# Nanobody variants against a Fic-like domain protein

The target is Filamentation induced by cAMP protein Fic-like C-terminal domain-containing protein.

Target sequence: MTPQATPQGTPQATQKNVTNKITALLEYCIEPRSRVEIQEFMGLKDREYFRLEILNPLIREGKLLLTIPEKPTSPNQKYYSYLKDPNHV

Starting nanobody, numbered sequentially along the chain: EVKLVESGGGLVQPGGSLRLSCAASGFTFSVFEMGWYRQTPGKQRDLVADIISDADASYGDSVKGRFTISRDNTKNTVYLQMNSLKPEDTAVYYCARLSLPYGDEYDYWGQGTQVTVSS

Computed backbone of the complex, before any changes:
Amino acid sequence: MTPQATPQGTPQATQKNVTNKITALLEYCIEPRSRVEIQEFMGLKDREYFRLEILNPLIREGKLLLTIPEKPTSPNQKYYSYLKDPNHV
Amino acid sequence: EVKLVESGGGLVQPGGSLRLSCAASGFTFSVFEMGWYRQTPGKQRDLVADIISDADASYGDSVKGRFTISRDNTKNTVYLQMNSLKPEDTAVYYCARLSLPYGDEYDYWGQGTQVTVSS
């Protein structure tokens, strides 16, 4: 099987697909998104894995920001990408 | 110091109900996502349910539809309502404060409360 015959998931593209998925997530979150929307975008069923390995690291790295940072558990909480701010570091 | 104290465990027949409570202190309760885990001898702890707010909770597949997690931020308490209990629900149940990306990276656990479902 050649990689060109399966454009959405050749085995050789698995590590690049994970990297591309984070990049795509950050572009998806230029519009603020709920935690449920982000988890669904990532295709992850495991909420503990999602929190520890995806969500928290991106927030800790400053790549995702909270719309209501003073109340992390707010039911209105949304997350947006640092790409929304052209001066991001 | 973070302190989590579980209560409400006990012996119940199959099909019965129990309500677990977790009293929290030593931190700003409303800021944190909370959870319930359970552990049977010889196995790792499994996430049973977690809660961000009363409108935003998640459940393990084996308890979905039977268990309900809730919280009362005015009492610094998280609850687990367990209905239609089965023998496979027998375990030590632990309350947990789940890590945030800010500050402390660790999950914190209580001492646990035993739930036994047996005829």
């Amino acid at each position: 099987m050649t990689p060109q015959a399966t454009p959405q998931g050749t085995p050789q593209a698995t590590q690049k697909n994970v990297t591309n998925k984070i990049t795509a997530l950050l572009e998806y979150c230029i519009e603020p998104r709920s935690r449920v929307e982000i988890q669904e975008f990532m295709g992850l069923k495991d909420r503990e894995y999602f929190r520890l390995e995806i969500l928290n690291p991106l927030i800790r790295e400053g790549k995702l920001l909270l719309t209501i940072p003073e109340k992390p558990t707010s039911p209105n909480q949304k997350y947006y990408s640092y790409l929304k701010d052209p001066n991001h570091v | 110091e973070v302190k989590l104290v579980e209560s409400g465990g006990g012996l119940v027949q199959p099909g019965g109900s129990l309500r677990l409570s977790c009293a929290a202190s030593g931190f700003t309760f409303s800021v944190f996502e909370m959870g319930w885990y359970r552990q049977t001898p010889g196995k790792q702890r499994d996430l049973v349910a977690d809660i961000i707010s009363d409108a935003d909770a998640s459940y393990g597949d084996s308890v979905k539809g039977r268990f309900t997690i809730s919280r009362d931020n005015t009492k610094n308490t998280v609850y687990l309502q367990m209905n239609s209990l089965k023998p496979e629900d027998t375990a030590v149940y632990y309350c947990a404060r789940l890590s945030l990306p800010y500050g402390d990276e660790y999950d914190y656990w209580g001492q646990g409360t035993q739930v036994t479902v047996s005829s």

The structures and binding effects described here, however plausible, are computed predictions rather than measurements.

## 1. V31S

V31S puts a small polar residue in CDR1, where valine rests against P72 in a target loop. This variant is predicted to bind about as strongly as the starting design. Serine only grazes target P72 and T73, so the valine contact probably contributes little. The starting sequence remains the working design.

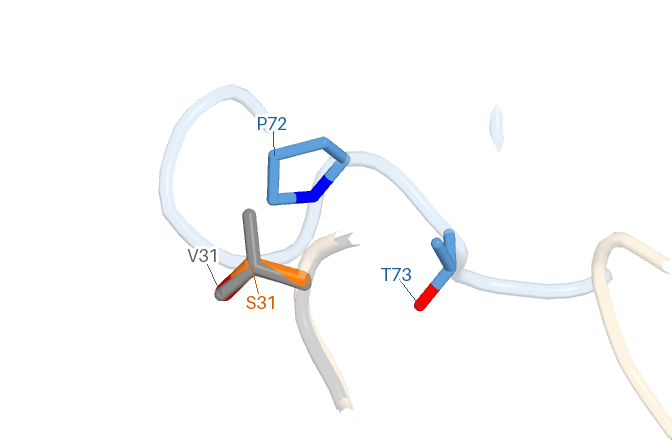
V31S beside target P72 and T73, with the old side chain in gray, the new one in orange and target residues in blue. The close-ups each come from a single predicted structure, whose polar contacts are dashed; only those that persist from model to model count as bonds in the text.

## 2. S99P+Y102R+E105S

In CDR3, S99 hydrogen-bonds to target R51 and N56, Y102 lies against target I59, and E105 forms a salt bridge with target R60. Together, S99P+Y102R+E105S makes predicted binding worse and is dropped. No reliable pose emerges. Proline may distort the loop, and the more positive charge may suit this arginine-rich surface poorly, but the effects cannot be separated.

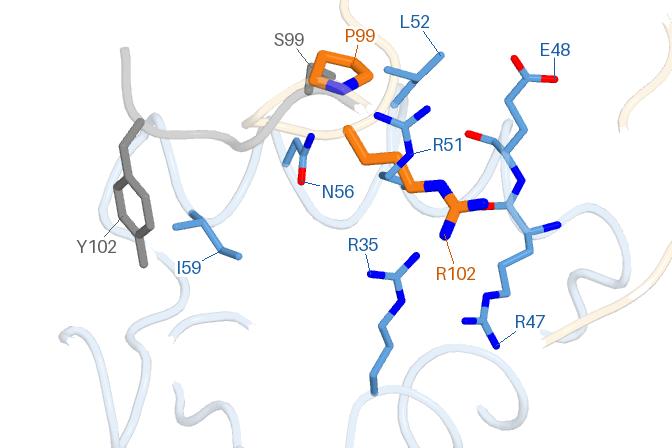
S99P and Y102R overlaid on the earlier pose, near target R51, N56 and I59.

## 3. S53N

S53N replaces a CDR2 serine that has no consistent contact with the target. The prediction for this variant is better binding. Asparagine hydrogen-bonds to the backbone of target T73 and sits against P75, although binder E33 loses its salt bridge to target R47. The longer amide apparently spans a gap that serine cannot. S53N enters the working design.

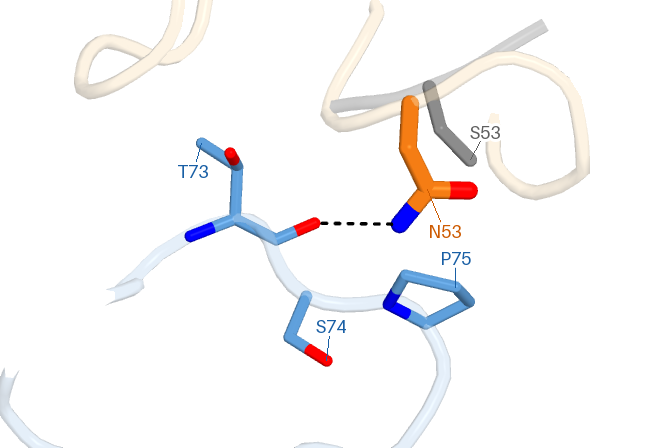
S53N beside target T73, S74 and P75.

## 4. A57T

A57T enlarges a CDR2 residue that only brushes target R47. Computed binding is about as strong as the working design's. Threonine makes the same marginal contact, suggesting that its added hydroxyl and methyl groups find no partner. Alanine stays.

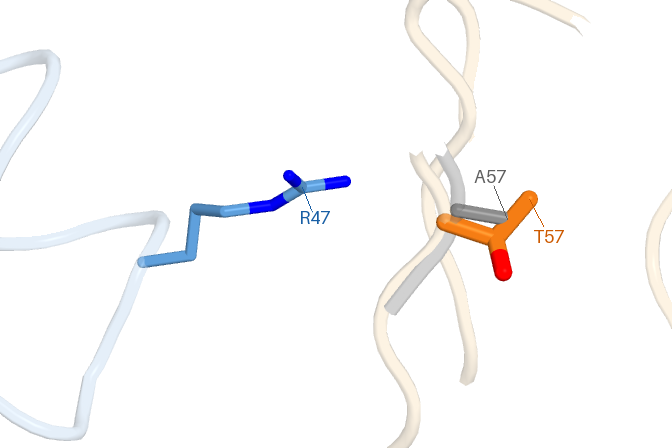
A57T with target R47.

## 5. L98D+E105R+D107F

In CDR3, L98 leans on target R51, E105 pairs with target R60, and D107 bridges to R51 while lying near the like-charged target E48. L98D+E105R+D107F makes modelled binding far worse and is set aside. The pose is uncertain. Removing the acidic partners of both arginines is a plausible cause, as is placing a charge where leucine packs.

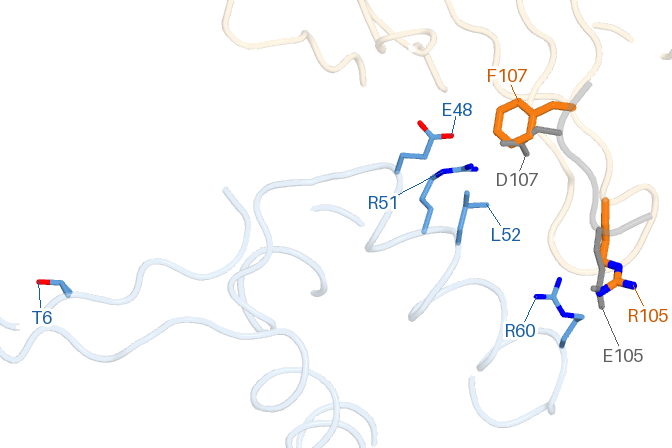
D107F and E105R with target E48, R51 and R60.

## 6. V31L+I52Q+S99Q

V31L+I52Q+S99Q alters every CDR: V31 contacts target P72, I52 fits against target R35 and T73, and S99 hydrogen-bonds to target R51 and N56. The expected result is far weaker binding, and the working design stands. The variant cannot be placed reliably. Glutamine may be too polar at 52 or too long at 99, but no substitution can be singled out.

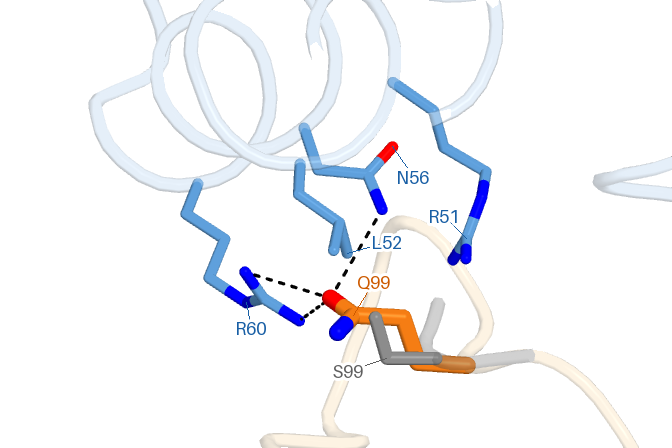
S99Q with target R51, L52, N56 and R60.

## 7. D50A+L98W+D107T

D50A+L98W+D107T removes the acids that pair with target R47 (D50, in CDR2) and R51 (D107), and enlarges the leucine against R51. This variant is predicted to bind far more weakly than the working design and is discarded. Without a dependable pose, lost charge pairing and crowding by tryptophan are only possible explanations.

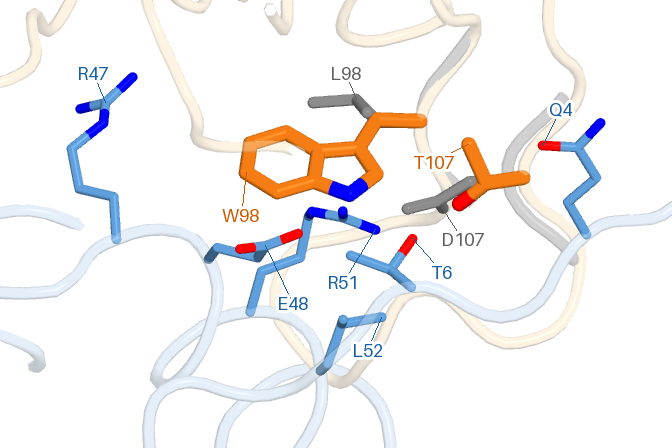
D107T and L98W overlaid on the earlier pose, near target R47, E48 and R51.

## 8. D56Y

D56Y puts an aromatic ring in place of a CDR2 aspartate that forms a salt bridge with target R47. The substitution worsens computed binding. Tyrosine settles against target V36 instead, and that nonpolar contact apparently does not repay the lost charge pair. D56 is retained.

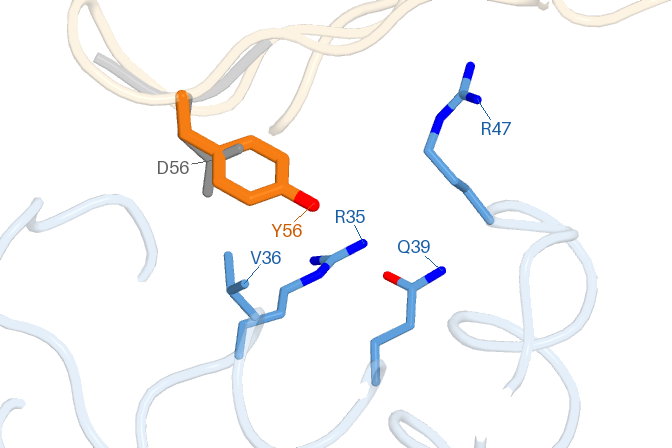
D56Y with target R35, V36, Q39 and R47.

## 9. V31N+F32Y+S99A

V31N+F32Y+S99A changes the valine against target P72, a CDR1 phenylalanine that skims target T73, and the serine bonded to target R51 and N56. Here the prediction is stronger binding, and all three substitutions join the working design.

N31 still contacts target P72, and Y32 remains peripheral. A99 keeps its backbone hydrogen bond to target N56 but no longer bonds to R51, and binder E105 disengages from target R60. These contacts do not explain the gain, and no single substitution can take the credit.

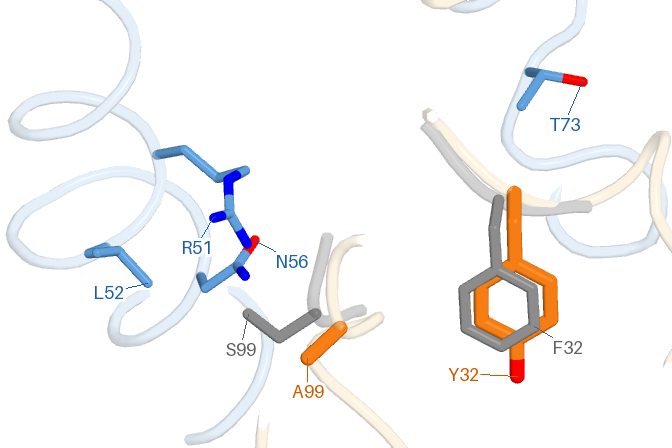
S99A and F32Y with target R51, N56 and T73.

## 10. D107A

D107A removes the CDR3 carboxylate that pairs with target R51 close to target E48. Modelled binding is weaker than the working design's, so D107 stays. Alanine makes no lasting contact, and binder L100 leaves target P72. Binder E33 and E105 gain salt bridges to target R51 and R60, respectively, but seemingly cannot compensate. The aspartate's bridge probably outweighs any repulsion from E48.

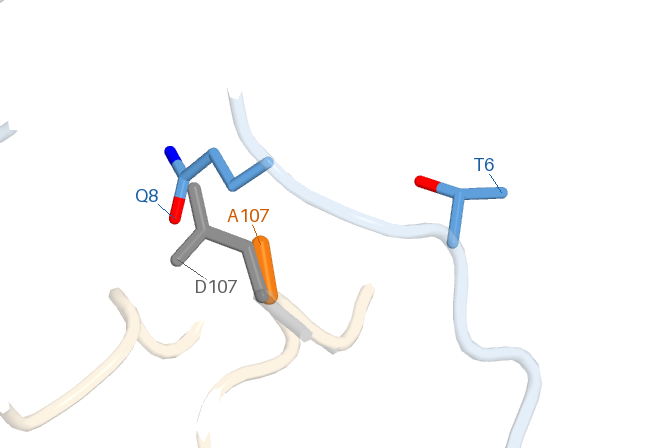
D107A with target T6 and Q8.

## 11. D50E

D50E adds one methylene to a CDR2 acid paired with target R47. It makes predicted binding far worse and is not kept. Glutamate still forms the salt bridge, while binder I52 loses its packing against R47. Charge alone therefore seems insufficient, and the longer side chain may disturb the fit around this arginine.

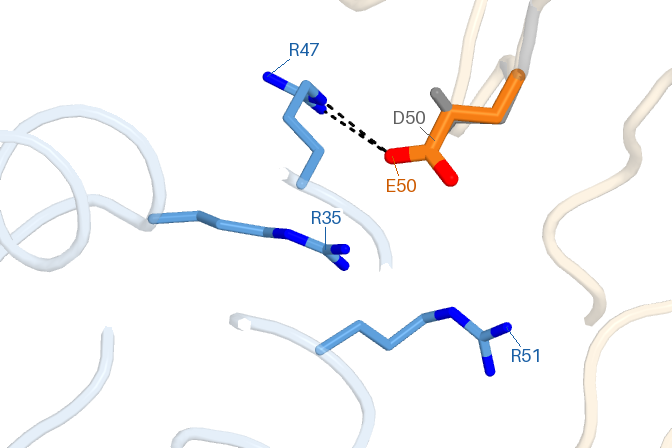
D50E with target R35, R47 and R51.

## 12. P101G

P101G removes a CDR3 ring that rests on target N56 and I59, at a position whose backbone hydrogen-bonds to target R60. Computed binding comes out about the same. Glycine barely reaches those residues, but binder A99 gains a backbone hydrogen bond to target R51, which may offset the loss. The working design keeps proline.

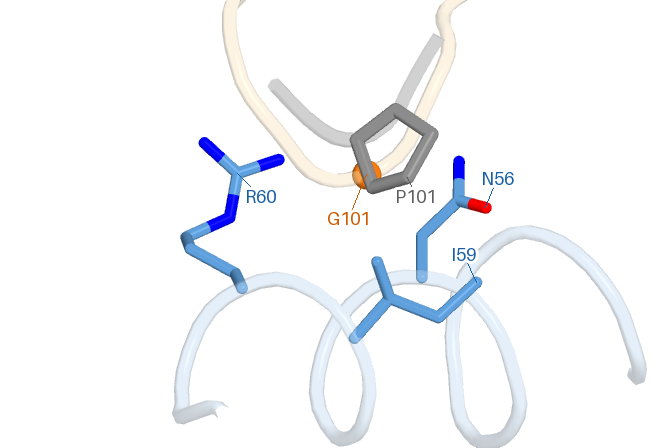
P101G with target N56, I59 and R60.

## 13. N31Q

N31Q lengthens the CDR1 amide that lies against target P72. This variant is expected to bind more weakly than the working design, and N31 stays. Glutamine also touches P72, so the contacts leave the difference unexplained. A more flexible side chain may cost more to hold in place.

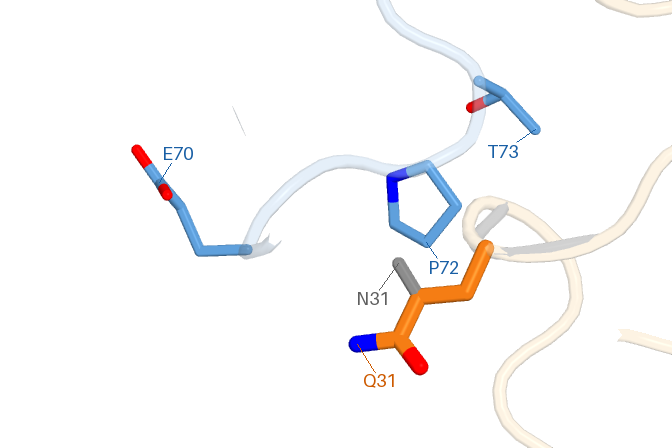
N31Q beside target E70, P72 and T73.

## 14. S58G

S58G removes a CDR2 side chain that sits against target R47. The substitution improves predicted binding and is carried forward. Glycine hardly meets R47, and binder I52 also loses its packing there, so no added contact accounts for the result. Glycine might give the arginine room or relax the binder's backbone.

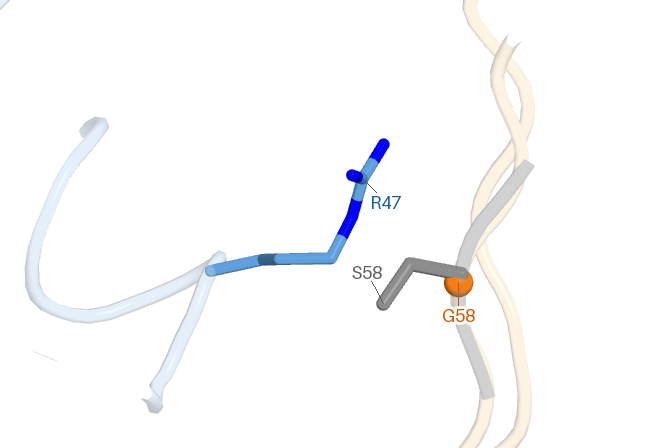
S58G with target R47.

## 15. A57T

A57T now falls next to G58, with the alanine still at the fringe of target R47. The modelled outcome is essentially unchanged binding. Threonine again makes only glancing contact, which suggests that this side chain matters little in either background. The substitution is not adopted.

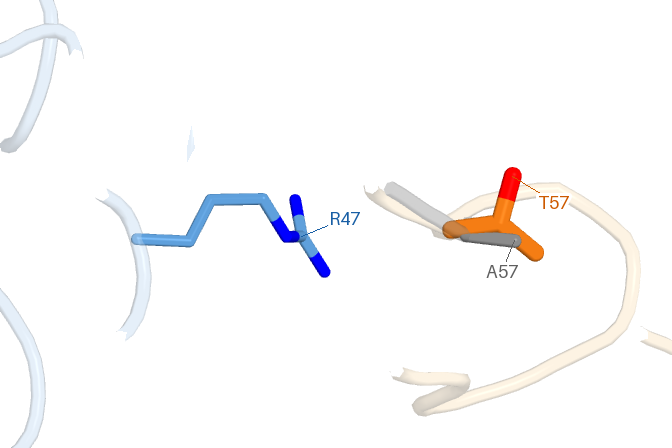
A57T beside target R47.

## 16. N53G+L98K+D104E

N53G+L98K+D104E replaces the asparagine that engages target T73 and P75, the leucine against target R51, and a CDR3 aspartate that grazes target R60. Predicted binding is weaker than that of the working design, which stands.

G53 loses the hydrogen bond and the P75 contact. K98 bridges to target E48 but lies against the like-charged R51, and E104 gains a backbone hydrogen bond to target R60. Elsewhere, binder D50 ends up near target E48, and A99 loses its bond to target N56. Given variant 3, losing asparagine probably contributes, though it is not isolated here.

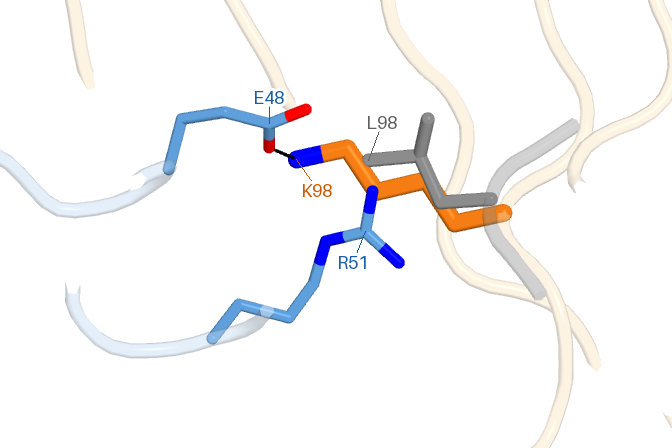
L98K with target E48 and R51.

## 17. I52N

I52N puts an amide where a branched, nonpolar CDR2 side chain fits against target R35 and T73. It makes computed binding far worse and is dropped. The binder shifts, and asparagine only brushes target T73 and S74. Binder N31 and L100 come away from target P72, and D56 loses its bridge to target R47. Isoleucine's packing likely helps position the wider interface.

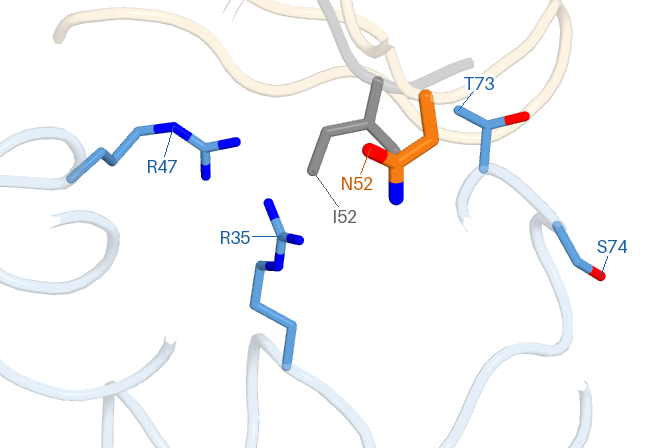
I52N with target R35, R47, T73 and S74.

## 18. D50R

D50R reverses the charge of an aspartate paired with target R47. The prediction is far weaker binding, so D50 stays. No trustworthy pose is found. Arginine probably repels R47 and, like glutamate, may be too long for this position.

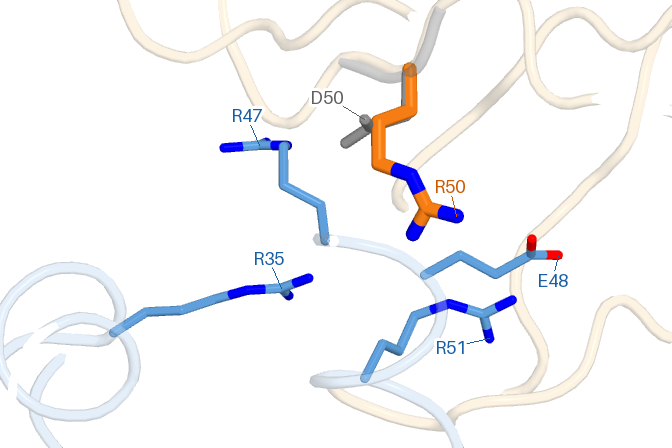
D50R overlaid on the earlier pose, near target R35, R47, E48 and R51.

## Final design

The best design is variant 14, which carries V31N+F32Y+S53N+S58G+S99A. It is predicted to bind far better than the starting design, with a confidently modelled interface.

Final sequence: EVKLVESGGGLVQPGGSLRLSCAASGFTFSNYEMGWYRQTPGKQRDLVADIINDADAGYGDSVKGRFTISRDNTKNTVYLQMNSLKPEDTAVYYCARLALPYGDEYDYWGQGTQVTVSS

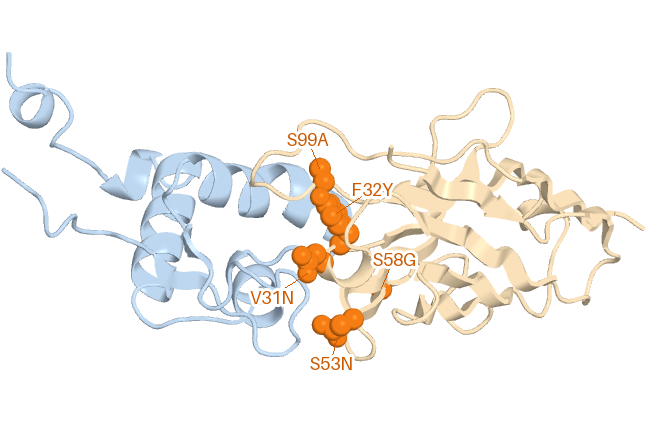
The final complex, with the target in pale blue, the binder in pale orange and side chains that differ from the start as orange spheres.

## What this target wants from a binder

The predictions favor acids facing the target's arginines: binder D50 and D56 at R47, and D107 at R51. Position 50 appears to need aspartate's short reach. They also favor nonpolar I52 against target R35 and T73, an amide at 53 that reaches the T73 backbone, and glycine at 58.

Other contacts are modelled but never tested alone: binder E33 with target R35, framework Y37 and L47 with target E48, L98 with target R51, L100 with target P72, and Y102 with target I59 and L66. Small residues appear to suit binder positions 31 and 99, while T57 and G101 are tolerated.

For predicted affinity, the changes to avoid are lengthening D50 or reversing its charge, making position 52 polar, removing the acid at 56 or 107, and extending N31 to glutamine.